Researcher: The binder covers a surface where a helix bearing glutamates and a tryptophan lies beside a strand and loop rich in arginine and lysine. The target is the Rhizobium DNA mismatch repair protein MutT.

Target: MEKPTSDPQQPSQPQSQQIGAICMRSQADGPEVLMITTRDTRRWMIPKGWPIDGLTPQEVAEREAWEEAGVVGKVKRKVFGEFRYVKILSDGREIEPLVSVYLIKVRRRKKRFPEMAERNVIWMKPAEAARHVREPELRKLLLAVARRFGGHHDLSPS

Starting binder: QSFEEAEEEEEYEEEEEYTLEELLRGYRFVLRRLRRGGGKNRERLRKYARFFRAEIREALEEMQQ

Predicted starting complex, target first:
């Protein structure tokens, strides 16, 4: 018995929610973040995707990071931040999804993963990653990683 | 002081491959969900099933060496 709820002619301005992951590792000289290329436009971006029925946002972040980048790690429970971007749907409409971003402390990267043939995946310093993304709000989140996790490392042991 | 992490900086390991046990567990989970119809995730589950099947084949071939 279903249920046709989502009305595709919901026209004017659907606000859409996605879930994203900043996957990070610690290095002696500060954190690095894992960046992937998008499938359509081949631009640098973080792993992200639509909500999955029956999963929490943290579980979605974990799933997308594994599916798109091979990440296995610990997802932080608290949302780190948000950003918007413009997405063109297959029917030509523009929408502006709001992406809720979770941090993942990466423990391992599997060499093989479902989308490995479709994605380039590299580690970047957060400032470098910020220069490669087009979304201003995402740049700010990436720079915030450098401040929050680089400062803790530098302050603690010194 | 929102990020108060113990300094338990467990080392990141550039890991590696799945164990056969991990692959079999994942494959069985996906097949079980598909036998129940898969629901709205059917195509995603089929993608995972193809992935796990291929990886299991590779792992078994390595064990035969």
């Amino acid at each position: 018995m279903e249920k046709p709820t989502s009305d595709p002619q919901q026209p004017s301005q659907p606000q859409s929610q996605q879930i994203g992951a900043i996957c990070m590792r610690s290095q002696a000289d500060g954190p690095e973040v894992l960046m992937i290329t998008t499938r359509d436009t081949r631009r640098w971006m973080i792993p992200k995707g639509w909500p999955i029925d029956g999963l929490t946002p943290q579980e979605v972040a974990e799933r997308e990071a594994w599916e798109e980048a091979g990440v296995v790690g610990k997802v932080k429970r608290k949302v780190f931040g948000e950003f918007r971007y413009v997405k063109i749907l297959s029917d030509g409409r523009e929408i502006e999804p709001l992406v809720s971003v979770y941090l993942i402390k990466v423990r391992r990267r599997k060499k093989r993963f479902p989308e490995m043939a479709e994605r380039n995946v590299i580690w970047m310093k957060p400032a470098e990653a910020a220069r490669h993304v087009r979304e201003p709000e995402l740049r700010k989140l990436l720079l915030a990683v450098a401040r929050r996790f680089g400062g803790h490392h530098d302050l603690s042991p010194s | 002081q929102s990020f108060e992490e113990a300094e338990e900086e467990e080392e990141y390991e550039e890991e590696e491959e799945y164990t056969l046990e991990e692959l079999l567990r994942g494959y069985r989970f996906v097949l079980r969900r598909l036998r129940r119809g898969g629901g709205k995730n059917r195509e995603r589950l089929r993608k995972y099933a193809r992935f796990f099947r291929a990886e299991i084949r590779e792992a078994l071939e390595e064990m035969q060496q």

What happens with asparagine in place of the binder's Lys40?

Modeller: All structures and outcomes here come from computation, not measurement. Predicted binding is essentially unchanged. The loop lysine only grazes target Asp53, and asparagine merely brushes Pro51, Ile52 and Asp53. The starting design remains the incumbent, the best so far, on which each step builds.

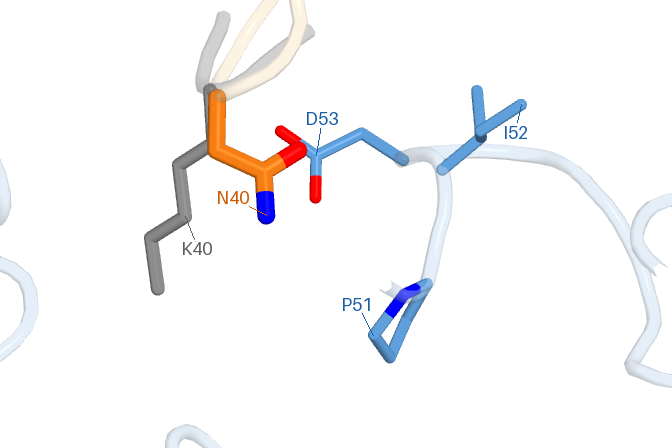
Asparagine (new, orange) in place of Lys40 (old, gray), with target Pro51, Ile52 and Asp53 (blue). Each close-up shows one of several predicted models, with close polar atoms joined by dashes; the description keeps to bonds found in a majority of the models.

Researcher: What about valine in place of Glu16, histidine of Glu17, phenylalanine of Glu22 and lysine of Arg44?

Modeller: Computed binding goes down. Originally, Glu16 and Glu17 make backbone hydrogen bonds to target Arg109 and Lys110, while Glu22 forms a salt bridge with target Lys110, and Arg44 with target Glu64 and Glu67. The variant cannot be placed reliably, and no single change can be blamed.

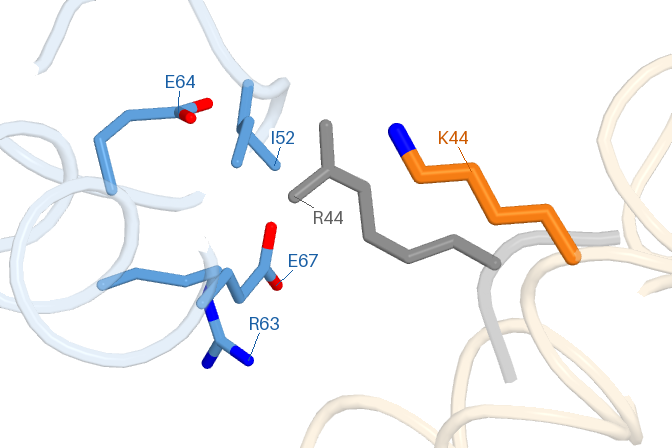
Lysine in place of Arg44, with target Ile52, Arg63, Glu64 and Glu67.

Researcher: Isoleucine in place of Phe52?

Modeller: It underperforms in silico. Phe52, in the binder's second helix, rests against target Trp66. The variant's position is uncertain, but a branched side chain may fit the flat indole less well than a ring does.

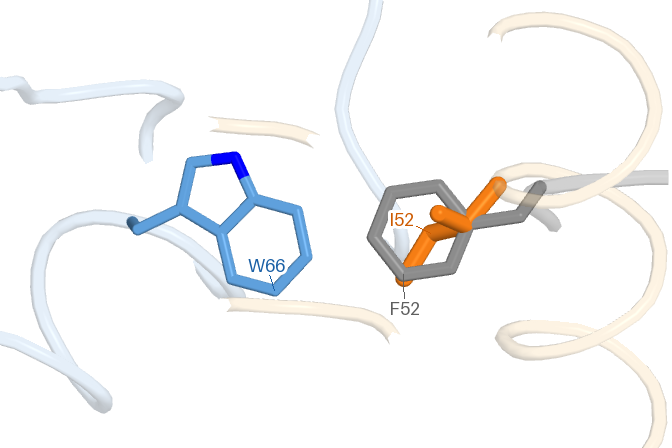
Isoleucine in place of Phe52, with target Trp66.

Researcher: Aspartate in place of Glu55?

Modeller: Predicted binding is weaker. Glu55, on the same helix, lies along target Arg112 and pairs with its charge. No dependable arrangement emerges with aspartate, which is still acidic but perhaps too short.

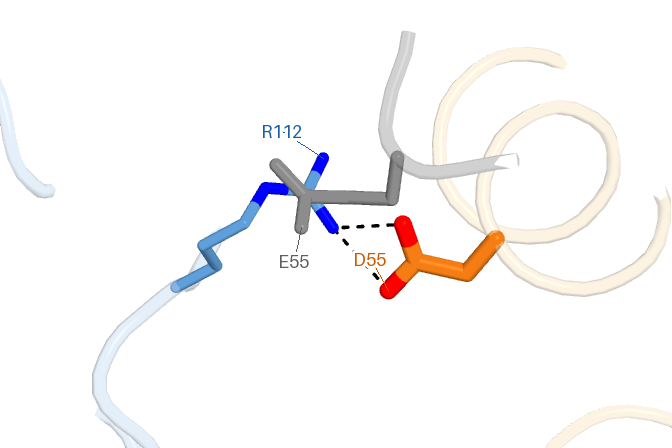
Aspartate in place of Glu55, with target Arg112.

Researcher: Phenylalanine in place of Glu4?

Modeller: Predicted binding is much stronger. Glu4, in the binder's long opening loop, has no lasting partner, whereas phenylalanine settles against target Trp66 and Val72. Binder Ser2 also gains a hydrogen bond to target Glu62, and binder Phe3 meets target Arg63 and Trp66. Covering this hydrophobic patch probably anchors the chain's end. This becomes the incumbent.

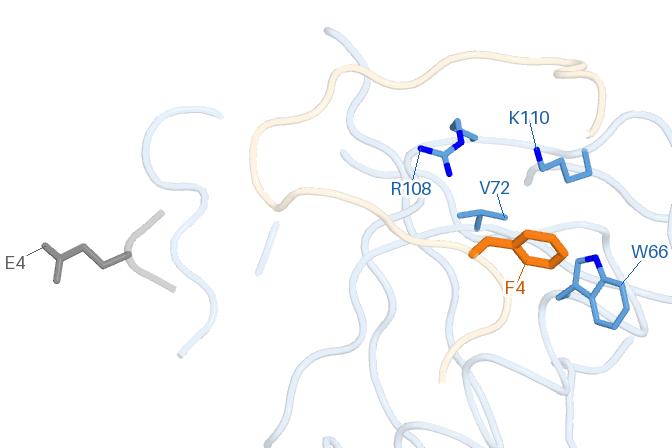
Phenylalanine in place of Glu4, with target Trp66 and Val72.

Researcher: Valine in place of Gln1, glycine of Tyr12, aspartate of Glu17 and lysine of Arg44?

Modeller: The set is expected to reduce affinity. Tyr12, in the opening loop, nestles among target Arg25, Val106, Arg107 and Trp123; glycine hardly reaches Arg107. Val1 loses a backbone bond to target Arg63, Asp17 a salt bridge to target Lys111, and Lys44 a contact with target Ile52. The missing ring is a plausible cause, though not isolated.

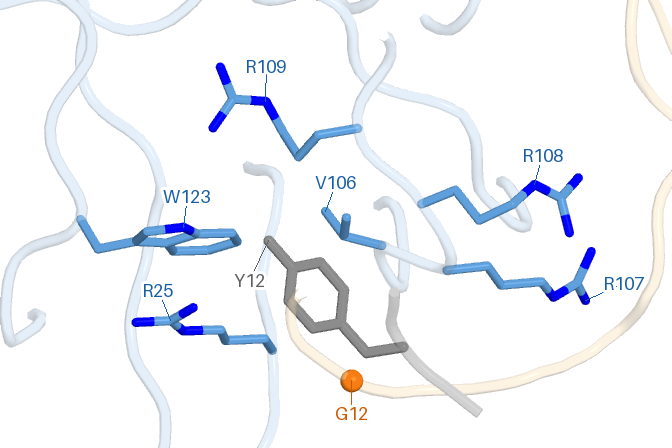
Glycine in place of Tyr12, with target Arg25, Val106, Arg107 and Trp123.

Researcher: Serine in place of Glu10, alanine of Asn41 and lysine of Arg44?

Modeller: This step underperforms in silico. Ser10 gives up glutamate's bonds to target Arg107 and Arg108, and Ala41 only skims target Ile52, where asparagine sits snugly. Lys44 keeps arginine's partners, so the trimmed loop residues seem likelier causes.

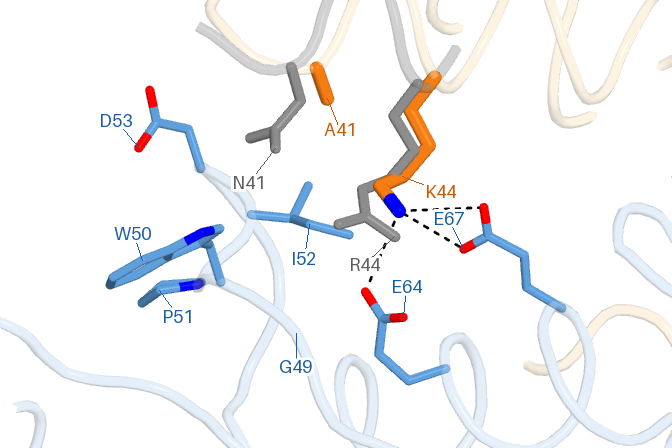
Lysine in place of Arg44 and alanine of Asn41, with target Ile52, Glu64 and Glu67.

Researcher: Glutamate in place of Phe4, alanine of Gly26 and threonine of Val30?

Modeller: Computed binding goes down sharply, leaving the docking unresolved. Gly26 and Val30, in the first helix, have no persistent target partners, so removing the ring from target Trp66 and Val72 is the likeliest explanation.

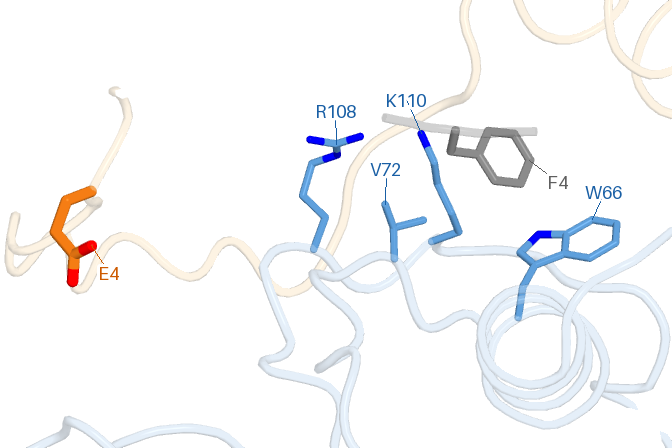
Glutamate in place of Phe4, with target Trp66 and Val72.

Researcher: Glycine in place of Glu15?

Modeller: Computed binding holds about level, so the incumbent stays. Either loop residue bonds to target Arg109 backbone to backbone, which needs no side chain. Binder Tyr12 gains a hydrogen bond to target Trp123, while binder Glu10 loses its bonds to target Arg107 and Arg108.

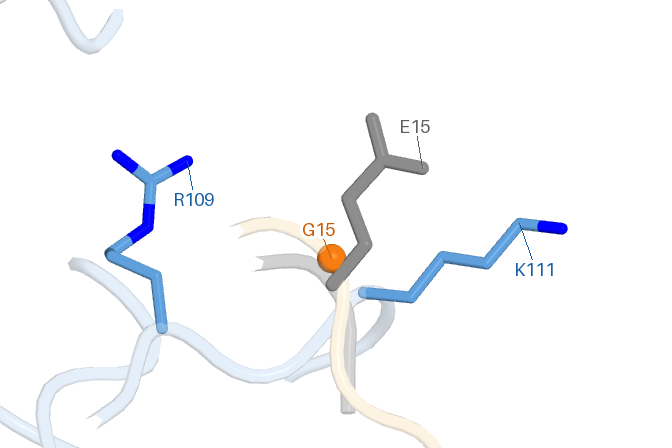
Glycine in place of Glu15, with target Arg109 and Lys111.

Researcher: Arginine in place of Gln1, tyrosine of Glu5, glutamine of Glu16 and arginine of Gly39?

Modeller: Predicted binding is far weaker. Gln16 keeps its backbone pairing but forfeits salt bridges to target Arg108 and Lys110. Binder positions 1 and 5 lose backbone bonds to target Arg63 and Arg108, and position 39 stays unengaged. Making the binder less negative probably suits this basic stretch poorly.

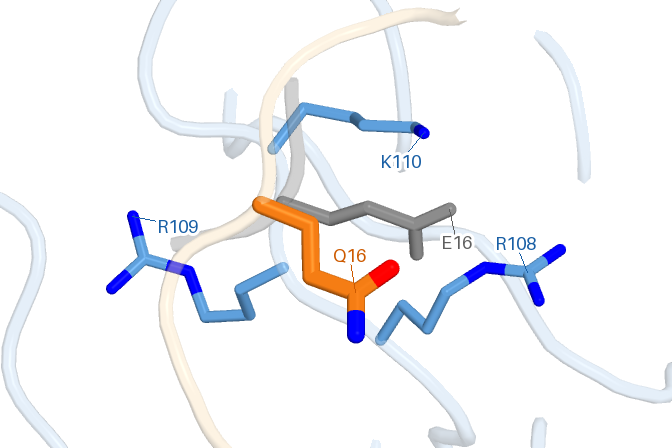
Glutamine in place of Glu16, with target Arg108, Arg109 and Lys110.

Researcher: Histidine in place of Glu13, aspartate of Tyr18 and glutamate of Lys40?

Modeller: That underperforms badly in silico, with no trustworthy placement. In the incumbent, Glu13 pairs with the target strand's backbone, Lys40 is peripheral, and Tyr18, ending the opening loop, hydrogen-bonds to target Trp66 while lying against Lys110 and Arg112. Losing that ring may matter most.

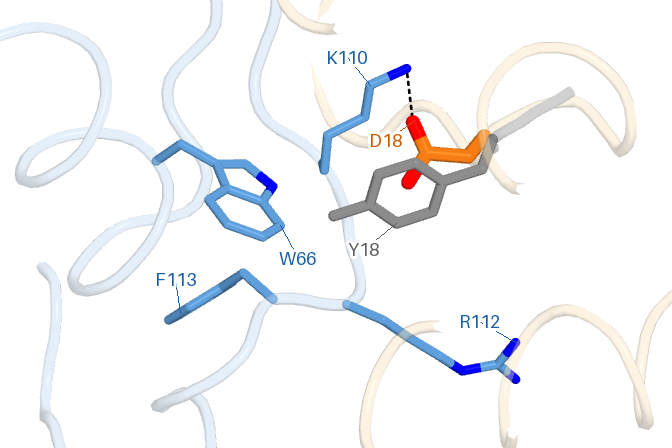
Aspartate in place of Tyr18, with target Trp66, Lys110 and Arg112.

Researcher: Aspartate in place of Glu8, asparagine of Tyr12, aspartate of Glu15 and asparagine of Glu22?

Modeller: These are expected to reduce affinity greatly. The binder shifts: Asn12 trades tyrosine's broad packing for a backbone bond to target Arg107, Asp15 loses its pairing with target Arg109, and Asn22 lacks the bridge to target Lys110. Asp8 touches target Arg107 without the former hydrogen bond. The damage may be cumulative.

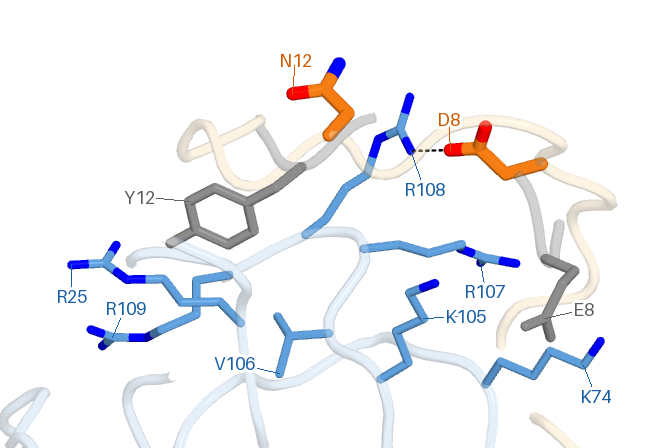
Asparagine in place of Tyr12 and aspartate of Glu8, with target Arg25, Val106 and Arg107.

Researcher: Methionine in place of Gln1, tyrosine of Phe4, leucine of Phe52 and lysine of Glu55?

Modeller: Computed binding goes down steeply, and the binder finds no convincing position. Two rings that meet target Trp66 are altered, and a positive charge replaces the acid facing target Arg112. Repulsion is plausible, but tyrosine's own effect remains unknown.

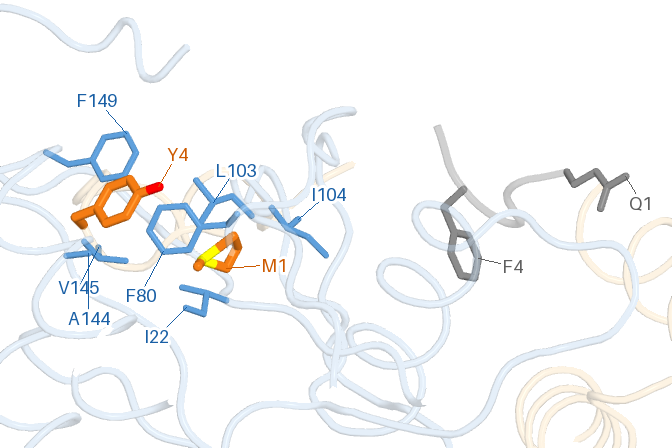
Tyrosine in place of Phe4 and methionine of Gln1, overlaid on the earlier pose, with target Ile22, Phe80 and Leu103.

Researcher: Serine in place of Glu13, glycine of Glu15 and aspartate of Arg33?

Modeller: This outperforms the incumbent in silico and replaces it. Ser13 and Gly15 preserve the backbone pairing with the target strand, while Asp33, in the first helix, drops arginine's faint contacts with target Asp53 and Leu55. These contacts do not explain the gain.

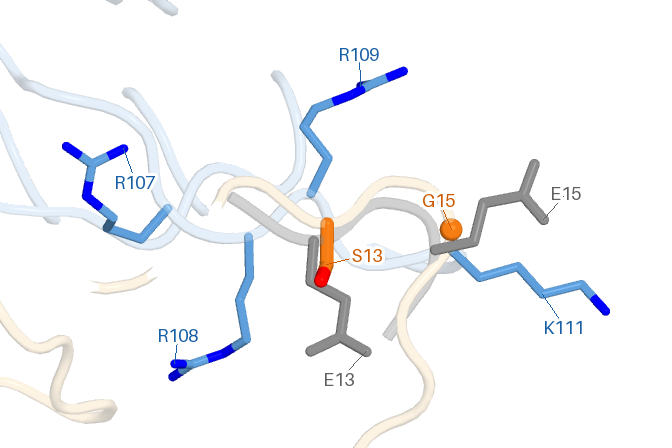
Serine in place of Glu13 and glycine of Glu15, with target Arg107 and Arg109.

Researcher: Methionine in place of Gln1, valine of Ser13, aspartate of Glu17 and arginine of Lys47?

Modeller: Predicted binding is about the same, so none is kept. The loop positions retain their bonds, mostly through backbone, which may explain their tolerance. Arg47, in the second helix, keeps the bridge to target Glu67 but loses both the bridge to Glu115 and an unfavorable closeness to Arg39.

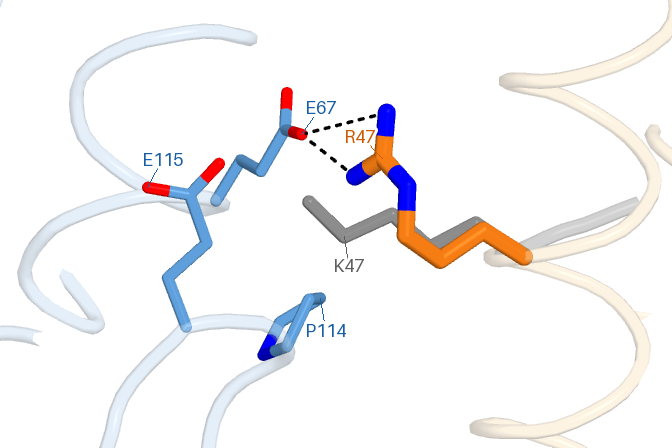
Arginine in place of Lys47, with target Glu67, Pro114 and Glu115.

Researcher: Isoleucine in place of Phe29, proline of Gly38, lysine of Arg44 and phenylalanine of Leu45?

Modeller: Computed binding goes up, making this the incumbent. Phe45, in the second helix, reaches target Ile52, which leucine does not hold, and Lys44 maintains the bridges to target Glu64 and Glu67. Pro38 remains unengaged, and Ile29 grazes target Arg63, which now pairs with binder Asp33. The added hydrophobic contact and salt bridge may both help, though no change is isolated.

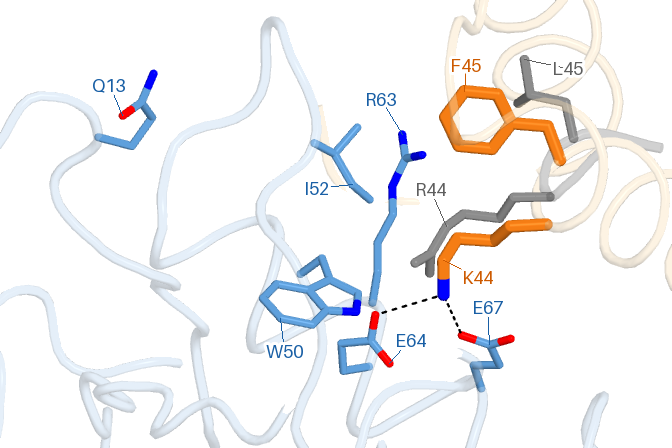
Lysine in place of Arg44 and phenylalanine of Leu45, with target Ile52, Glu64 and Glu67.

Researcher: Tryptophan in place of Tyr18?

Modeller: It is expected to reduce affinity severely. Tryptophan keeps the contacts with target Lys110 and Arg112 but touches Trp66 without tyrosine's hydrogen bond. Binder Glu5 also loses its bond to target Arg108, and binder Ala6 leaves target Gly73 and Lys74. The site seems to need tyrosine's hydroxyl, its smaller size, or both.

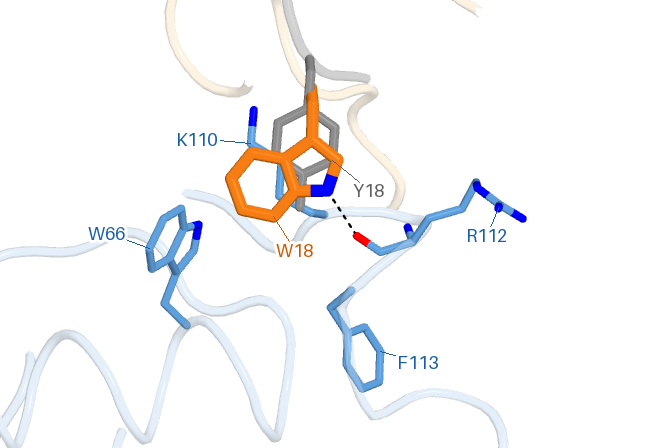
Tryptophan in place of Tyr18, with target Trp66, Lys110 and Arg112.

Researcher: Which design is best overall?

Modeller: The incumbent carrying Phe4, Ser13, Gly15, Ile29, Asp33, Pro38, Lys44 and Phe45, whose predicted binding is far stronger than the starting design's.

Its sequence: QSFFEAEEEEEYSEGEEYTLEELLRGYRIVLRDLRRGPGKNREKFRKYARFFRAEIREALEEMQQ

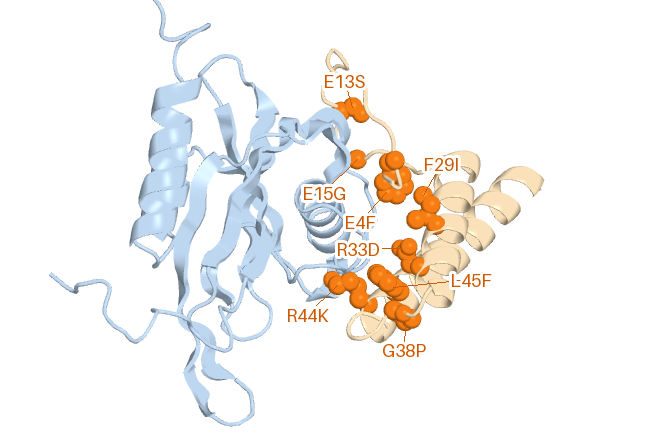
The final complex, with the target pale blue, the binder pale orange and side chains differing from the start as orange spheres.

Researcher: What does this target want from a binder?

Modeller: The predictions favor aromatic rings around target Trp66: binder Phe4, Tyr18 and Phe52, each supported by a single change, alongside the untested Phe3, Tyr48 and Phe51. Along the target's basic stretch, they favor binder Tyr12, backbone pairing through positions 13 to 16, and glutamates at 16, 22 and 55, while side chains at 13 and 15 can vary. Positive residues at binder positions 44 and 47 complement the target's glutamates, and Phe45 may help by covering target Ile52. They argue against removing the interface rings, enlarging Tyr18 to tryptophan, shortening Glu55, or stripping away the acids that pair with target Arg108, Lys110 and Arg112.